Student: How does a nanobody grip a site that combines a helix rich in arginine and lysine, an exposed strand edge and scattered nonpolar patches?

The target is the toxin YoeB from Streptomyces coelicolor: MRITFTSHGWEDYVHWAESDRKVTKRINRLIADIARDPFKGVGKPEPLKGDLSGYWSRRIDDTHRLVYKPTDDQLVIVQARYHY

The starting nanobody is: EVQLVESGGGLVQPGGSLRLSCAASGFTVRNAVVGWFRQAPGQEREFVALIMPFDGSTDYSDSARGRFTISRDNAKNTVYLQMNSLKPEDTGVYFCAALVQSPRNPGVLYLYWGQGTQVTVSS

Predicted structure:
Amino acid sequence: MRITFTSHGWEDYVHWAESDRKVTKRINRLIADIARDPFKGVGKPEPLKGDLSGYWSRRIDDTHRLVYKPTDDQLVIVQARYHY
Amino acid sequence: EVQLVESGGGLVQPGGSLRLSCAASGFTVRNAVVGWFRQAPGQEREFVALIMPFDGSTDYSDSARGRFTISRDNAKNTVYLQMNSLKPEDTGVYFCAALVQSPRNPGVLYLYWGQGTQVTVSS
Repeated sequence: MRITFTSHGWEDYVHWAESDRKVTKRINRLIADIARDPFKGVGKPEPLKGDLSGYWSRRIDDTHRLVYKPTDDQLVIVQARYHY
Repeated sequence: EVQLVESGGGLVQPGGSLRLSCAASGFTVRNAVVGWFRQAPGQEREFVALIMPFDGSTDYSDSARGRFTISRDNAKNTVYLQMNSLKPEDTGVYFCAALVQSPRNPGVLYLYWGQGTQVTVSS
């Protein structure tokens, strides 16, 4: 399965990879679970609305969200830091 | 072409031990996030353990912590799961998974799964 980060999503992912290994491990666990089932599983998956319609979120922690869009051929990650 | 081949599963009595192997080809395990997941019949696939690229820091599920150890042999391009003090609830198919960065596109990862190896803990 291909996982594509937008520029913003990649910036967030690299931020965690450089600063907090525990958060990075959590994000990697979430990515694997999204690949299994984009709509159910760990991190309270929620569909987003409005300008983010078609996107989903999962909780990294109380402050941070992983925001992603599942498509037929890839998973697009648009954000992995802060709230949307 | 990326491949992950699991081996080392089998039938073992409660309290026993097994060592699973995940032999990788098409990428270097030192450069990837590699992990183990398991799935019991009728259950969702659940996280067991992972090992981070380079420094090899690890993480475990609550059920695995203290009993299982993930490790990596960079020379053999292989990741292991040493499973001790096995219980009937550890029964399932164990899958190796890898998040592999694209060499040309830093913002692209590929998630690969192995075919799985069966572990059965029964008296």

Tutor: Every structure and outcome here is computed rather than measured, so treat the effects as plausible but untested. Numbering is sequential along each chain, without any antibody scheme.

Initially, the binder's CDR3 pairs backbone to backbone with target Met1, Ile3 and Phe5, while CDR2 and the framework lie against the target helix running from Arg21 to Arg36. Each round makes swaps in the best design so far, the incumbent.

Student: Round 1 is D59A+Y110E. Binder Asp59 touches target Lys25 and forms a salt bridge with Arg29, while binder Tyr110 rests against target Arg2. What happens?

Tutor: The pair is far inferior by the score, with no reliable pose. Losing both a salt bridge and an aromatic contact may outweigh any attraction between the new glutamate and target Arg2.

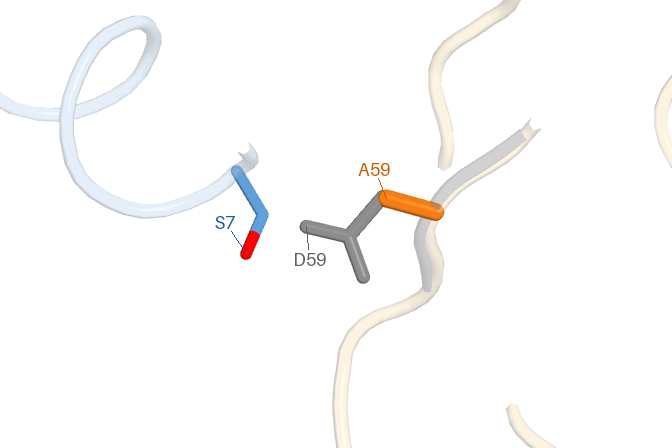
D59A near target Ser7, with the old binder laid onto the new pose, the old side chain gray, the new one orange and the target blue. These views use one predicted model apiece and draw its polar contacts as dashes; the discussion ignores those that don't recur across predictions.

Student: Round 2 tries D55Q+Y110E, replacing the same tyrosine along with the aspartate that pairs with target Arg21.

Tutor: This too is far inferior, and its placement is uncertain. Glutamine cannot supply the charge of a salt bridge, but both rounds share Y110E, so neither proves its aspartate essential.

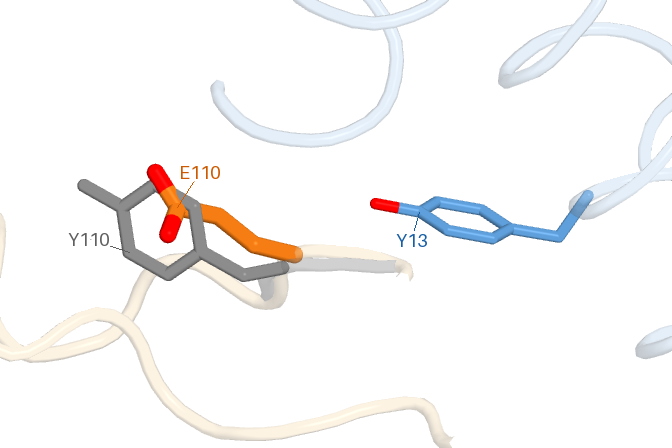
Y110E near target Tyr13, with the old binder laid onto the new pose.

Student: In round 3, Q101L+L109Y, binder Gln101 only grazes target Trp10. Binder Leu109 bonds through its backbone to target Ile3 and leans on Phe5.

Tutor: By the score it is far inferior, and no dependable complex emerges. Tyrosine may be too bulky or polar beside the target strand, though either swap could be responsible.

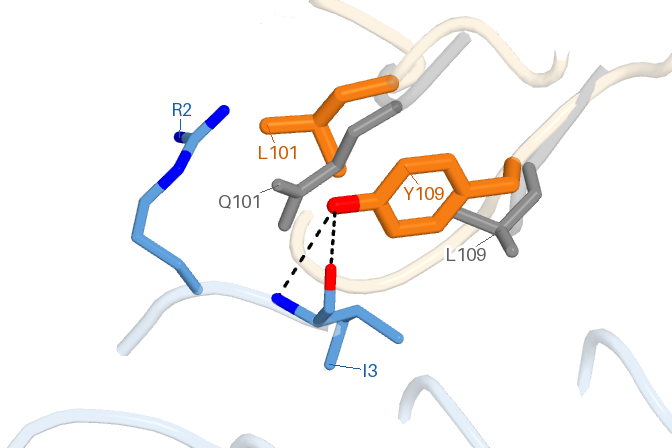
L109Y and Q101L with target Arg2 and Ile3, the old binder overlaid on the new pose.

Student: What about round 4, R30S+V108T? Binder Arg30 has no lasting contact, and Val108 touches target Arg2.

Tutor: It is far inferior, without a trustworthy pose. Threonine keeps valine's shape while adding polarity, but the contacts hardly explain so large a drop.

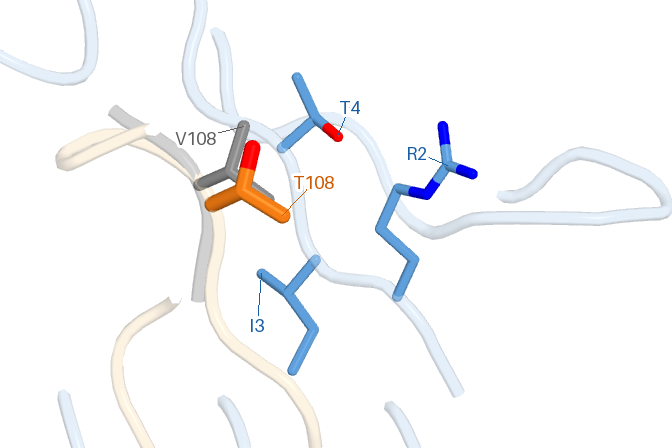
V108T beside target Arg2, Ile3 and Thr4.

Student: Round 5 is S57D+G107A. Binder Ser57 brushes target Arg21 and Lys25, and binder Gly107 shares a backbone hydrogen bond with target Phe5.

Tutor: This is superior by the score, and both swaps enter the incumbent. Asp57 forms salt bridges with both basic residues, while Ala107 keeps the backbone bond and reaches target Trp10. Matching charge and added packing plausibly outweigh the contacts lost between binder Glu44 and target Arg36, and binder Pro106 and target Trp10.

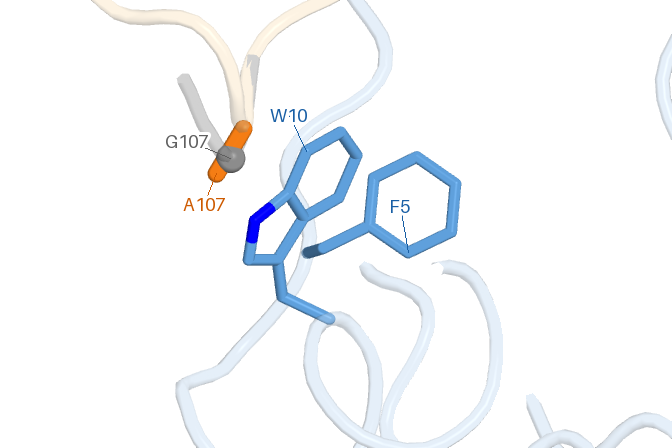
G107A beside target Phe5 and Trp10.

Student: Round 6, A107L+V108S, changes that alanine on target Trp10 and the valine now touching target Arg2 and Thr4.

Tutor: The result is far inferior, with no settled placement. Leucine may fit poorly, or serine may give up valine's packing and its preference for strands.

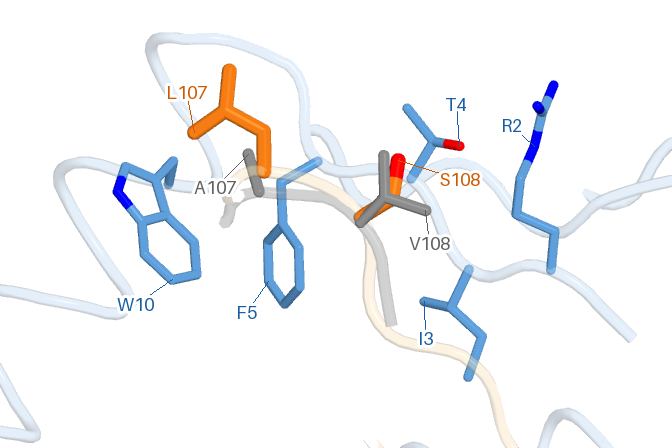
A107L and V108S with target Arg2, Thr4, Phe5 and Trp10.

Student: Round 7 brings L99I+L111D. Binder Leu99 touches target Asn28 and Ile31. Binder Leu111 bonds to the backbone of target Met1 and covers Ala32 and Ala35.

Tutor: It is about level by the score, so the incumbent stays. Ile99 adds target Ala32, while Asp111 loses it but retains the other contacts. Binder Arg45 gains a salt bridge to target Asp33, yet nears the like-charged Arg36. Gains and losses may cancel.

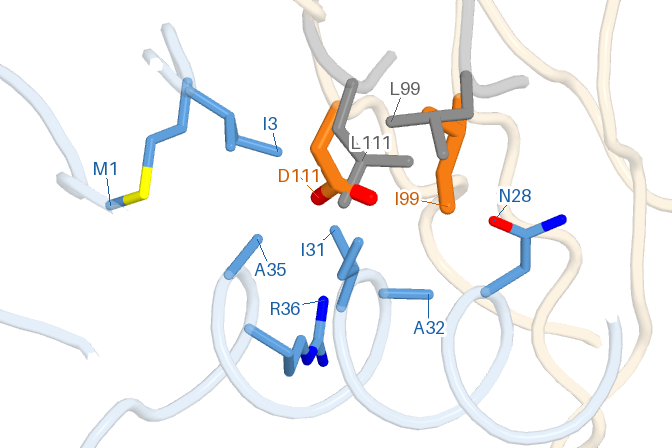
L111D and L99I with target Met1, Asn28, Ile31, Ala32 and Ala35.

Student: Round 8 is R104Y+A107G. Binder Arg104 has no steady partner, and Ala107 touches target Trp10.

Tutor: The score is essentially unchanged, and neither swap is kept. Tyr104 finds no partner either, and Gly107 keeps its backbone bond but leaves target Trp10. That hints that Asp57 mattered more in round 5, although the accompanying swap clouds the comparison.

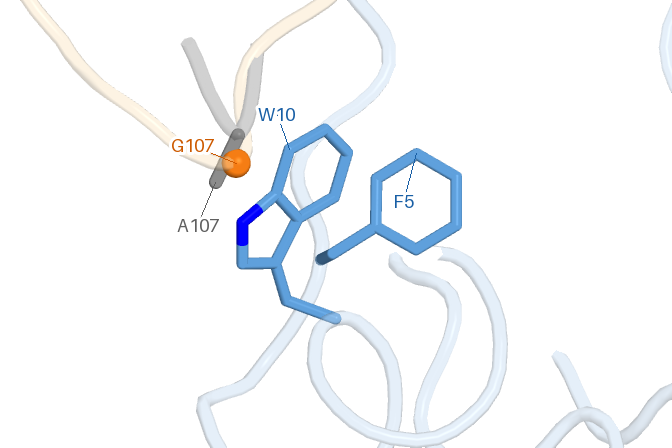
A107G beside target Phe5 and Trp10.

Student: Round 9, D57Y+L111V, replaces the aspartate bridging target Arg21 and Lys25, and the leucine over target Ala32 and Ala35.

Tutor: That is far inferior, and the binder cannot be placed reliably. Lost charge pairing is a likely cause, though valine's shorter reach could contribute.

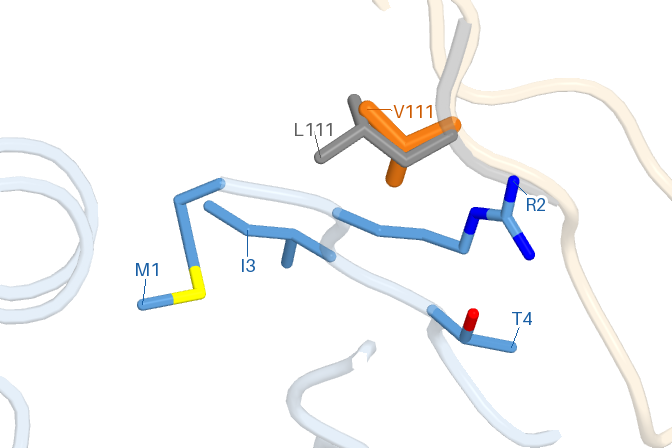
L111V near target Met1 through Thr4, with the old binder laid onto the new pose.

Student: And round 10, M52Q+L99I? Binder Met52 lies against target Lys25, and binder Leu99 against target Asn28 and Ile31.

Tutor: Far superior by the score, this becomes the incumbent. Gln52 still touches target Lys25, and now hydrogen bonds to its backbone and to Asn28. Ile99 sits on target Ile31 and Ala32. Elsewhere, binder Glu44 gains a salt bridge to target Lys40 while nearing Asp37, and binder Asp57 loses its bridge to target Arg21.

An amide probably suits this polar stretch of helix because it offers hydrogen bonds that methionine lacks. Still, L99I is never tested alone, so the credit stays shared.

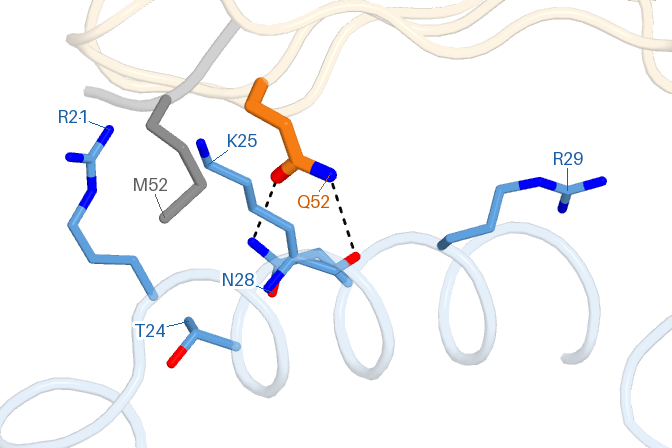
M52Q among target Arg21, Thr24, Lys25, Asn28 and Arg29.

Student: Round 11 tries V108Y+L111G. Binder Val108 contacts target Arg2, and binder Leu111 now touches target Met1 and Ala35.

Tutor: It comes out far inferior. Tyr108 shifts to target Thr4, and Gly111 keeps only the backbone bond. This suggests that strand pairing needs side-chain packing around it.

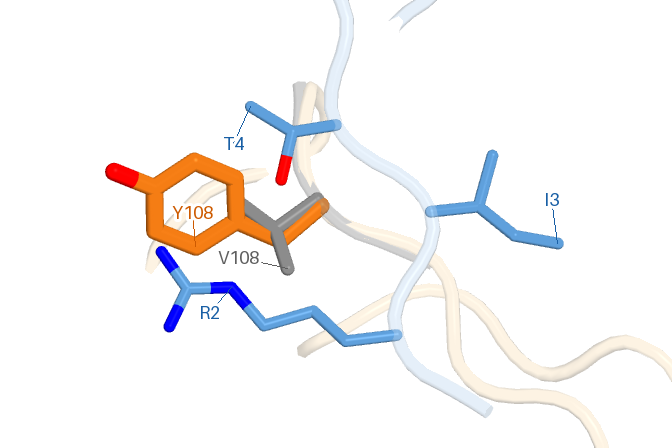
V108Y beside target Arg2, Ile3 and Thr4.

Student: Round 12 is A107L+L109E. The alanine touches target Trp10, and the leucine sits on target Ile3 and Phe5.

Tutor: The design is far inferior and has no credible pose. Burying a carboxylate against those nonpolar residues would probably be costly, though A107L also appears in an earlier loss.

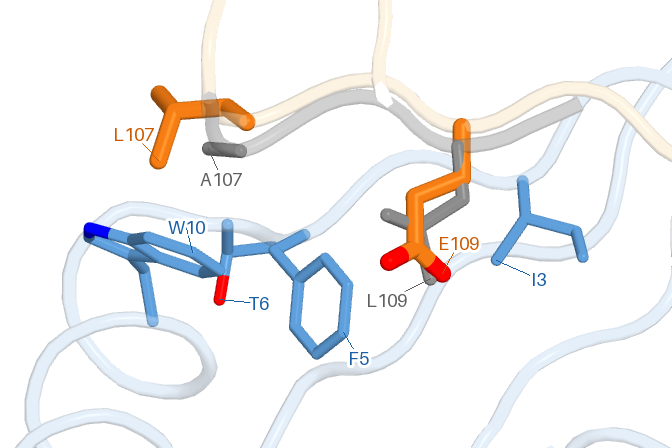
A107L and L109E with target Ile3, Phe5 and Trp10.

Student: Round 13, Q52W+L109F, changes that same leucine and the glutamine bonded to target Lys25 and Asn28.

Tutor: Again the score is far inferior, with the pose unresolved. Tryptophan cannot reproduce the amide's hydrogen bonding, and either ring might crowd the interface.

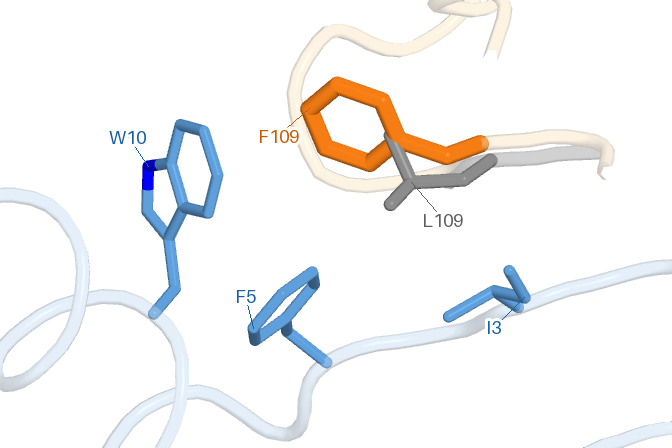
L109F beside target Ile3, Phe5 and Trp10.

Student: In round 14, I99K+Y110H, the old residues touch target Ile31 and Ala32, and target Arg2, respectively.

Tutor: This is far inferior, with no clear docking. Lysine would bring charge to a nonpolar patch on an already basic helix, and histidine may cover target Arg2 less well.

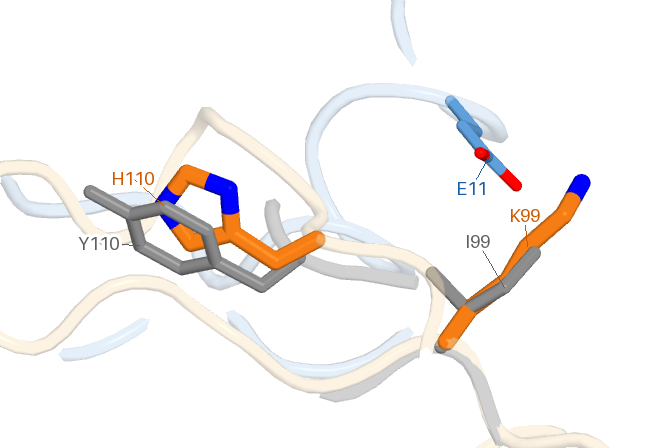
I99K and Y110H with target Glu11, the old binder overlaid on the new pose.

Student: Round 15 combines R104Y+L111D. Binder Arg104 still lacks a steady contact, while Leu111 touches target Met1 and Ala35.

Tutor: It proves far inferior and yields no reliable pose, although each swap appeared in a level round on the previous incumbent. Aspartate may suit this nonpolar patch poorly, but the contacts don't explain why it was tolerated before.

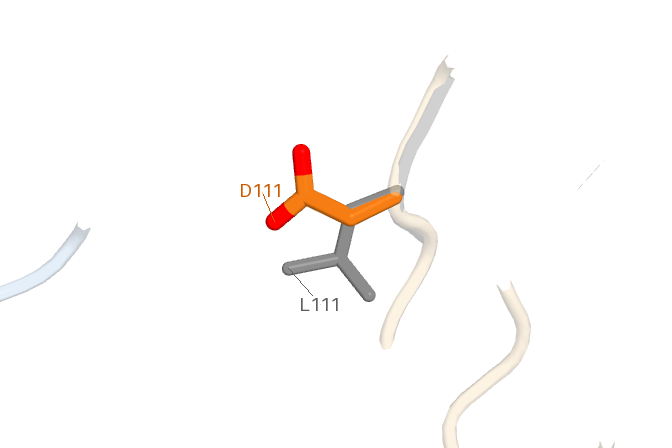
L111D with the old binder laid onto the new pose and no target residue near enough to draw.

Student: Round 16 is A107F+Y110V, at the binder's contacts with target Trp10 and Arg2.

Tutor: By the score, it is far inferior. Phe107 keeps the backbone bond and touches target Trp10, but Val110 leaves target Arg2 and only skims Met1. Binder Pro106 and Leu111 also lose packing. Uncovering the arginine may be part of the cost.

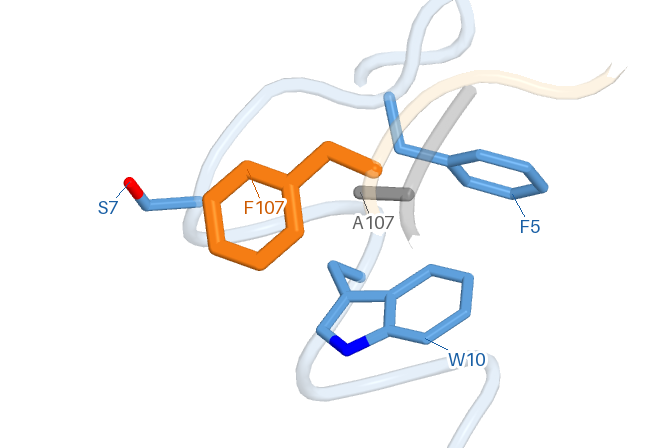
A107F beside target Phe5, Ser7 and Trp10.

Student: Round 17, A107R+V108T, also replaces residues lying on target Trp10 and Arg2.

Tutor: It is far inferior, even though Arg107 adds a hydrogen bond to target Ser7 and Thr108 still touches target Arg2. The binder's Glu44 salt bridge disappears, as does some packing by Pro106 and Leu111. Extra positive charge may be unwelcome, but V108T also features in round 4's loss.

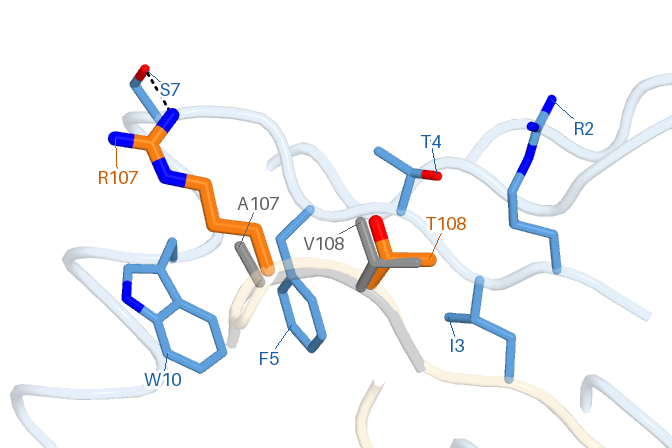
A107R and V108T with target Arg2, Phe5, Ser7 and Trp10.

Student: Round 18 tries N31T+L111F. Binder Asn31 has no stable contact, and Leu111 lies on target Met1 and Ala35.

Tutor: The pair is superior by the score and is carried forward. Phe111 keeps the backbone bond and spans target Met1, Ala32 and Ala35. Small alanines plausibly leave room for a broad ring. Binder Thr31 makes no steady contact, although an indirect contribution remains possible.

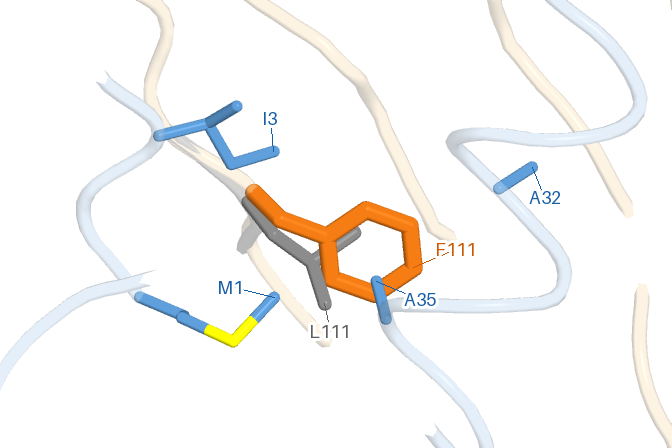
L111F among target Met1, Ile3, Ala32 and Ala35.

Student: Round 19 is A107M+Y110L, changing the alanine on target Trp10 and the tyrosine on target Arg2.

Tutor: It roughly ties, and the incumbent stands. Met107 lies against target Phe5 and Trp10, and Leu110 holds on to target Arg2. So size alone seems not to explain the losses involving binder position 107, and position 110 may need reach more than a ring.

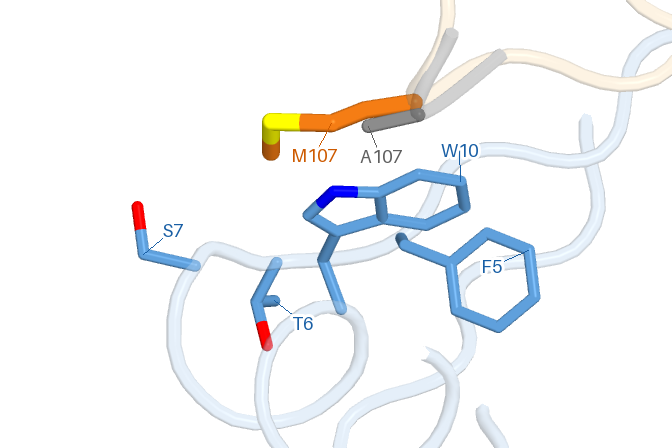
A107M beside target Phe5, Thr6, Ser7 and Trp10.

Student: Which design is best overall?

Tutor: The round 18 design, carrying N31T+M52Q+S57D+L99I+G107A+L111F. It is far superior to the start by the score, and its interface is predicted with confidence.

Its sequence is: EVQLVESGGGLVQPGGSLRLSCAASGFTVRTAVVGWFRQAPGQEREFVALIQPFDGDTDYSDSARGRFTISRDNAKNTVYLQMNSLKPEDTGVYFCAAIVQSPRNPAVLYFYWGQGTQVTVSS

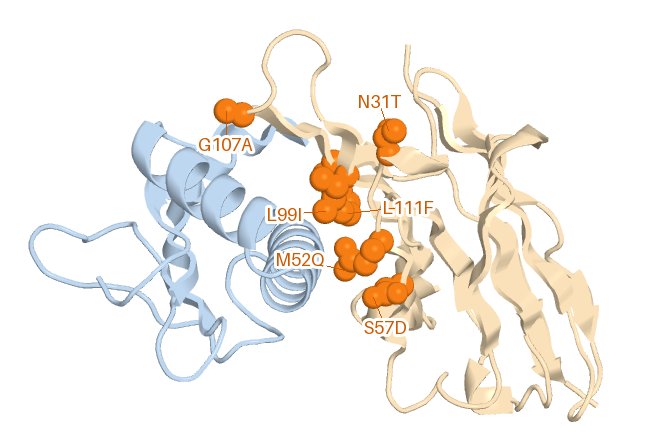
The whole final complex, with the target pale blue, the binder pale orange and side chains that differ from the start as orange spheres.

Student: What does this target want from a binder?

Tutor: The predictions favor a CDR3 whose backbone at 107, 109 and 111 pairs with target Phe5, Ile3 and Met1, supported by nonpolar packing. On the binder, that means alanine at 107, with glycine or methionine apparently tolerated, leucine at 109 and phenylalanine at 111. Val108 and a tyrosine or leucine at 110 cover target Arg2, while binder Ile99 fits against target Ile31 and Ala32.

Along the helix, they favor a hydrogen-bonding glutamine at binder position 52, and aspartates at 55, 57 and 59 facing target Arg21, Lys25 and Arg29. The binder's framework adds packing through Phe37, Phe47 and Trp113.

They argue against removing those aspartates, putting charge at 99 or 109, placing rings at 52 or 109, making 108 polar or stripping the side chain from 111. Because the swaps come in pairs, each warning remains an inference.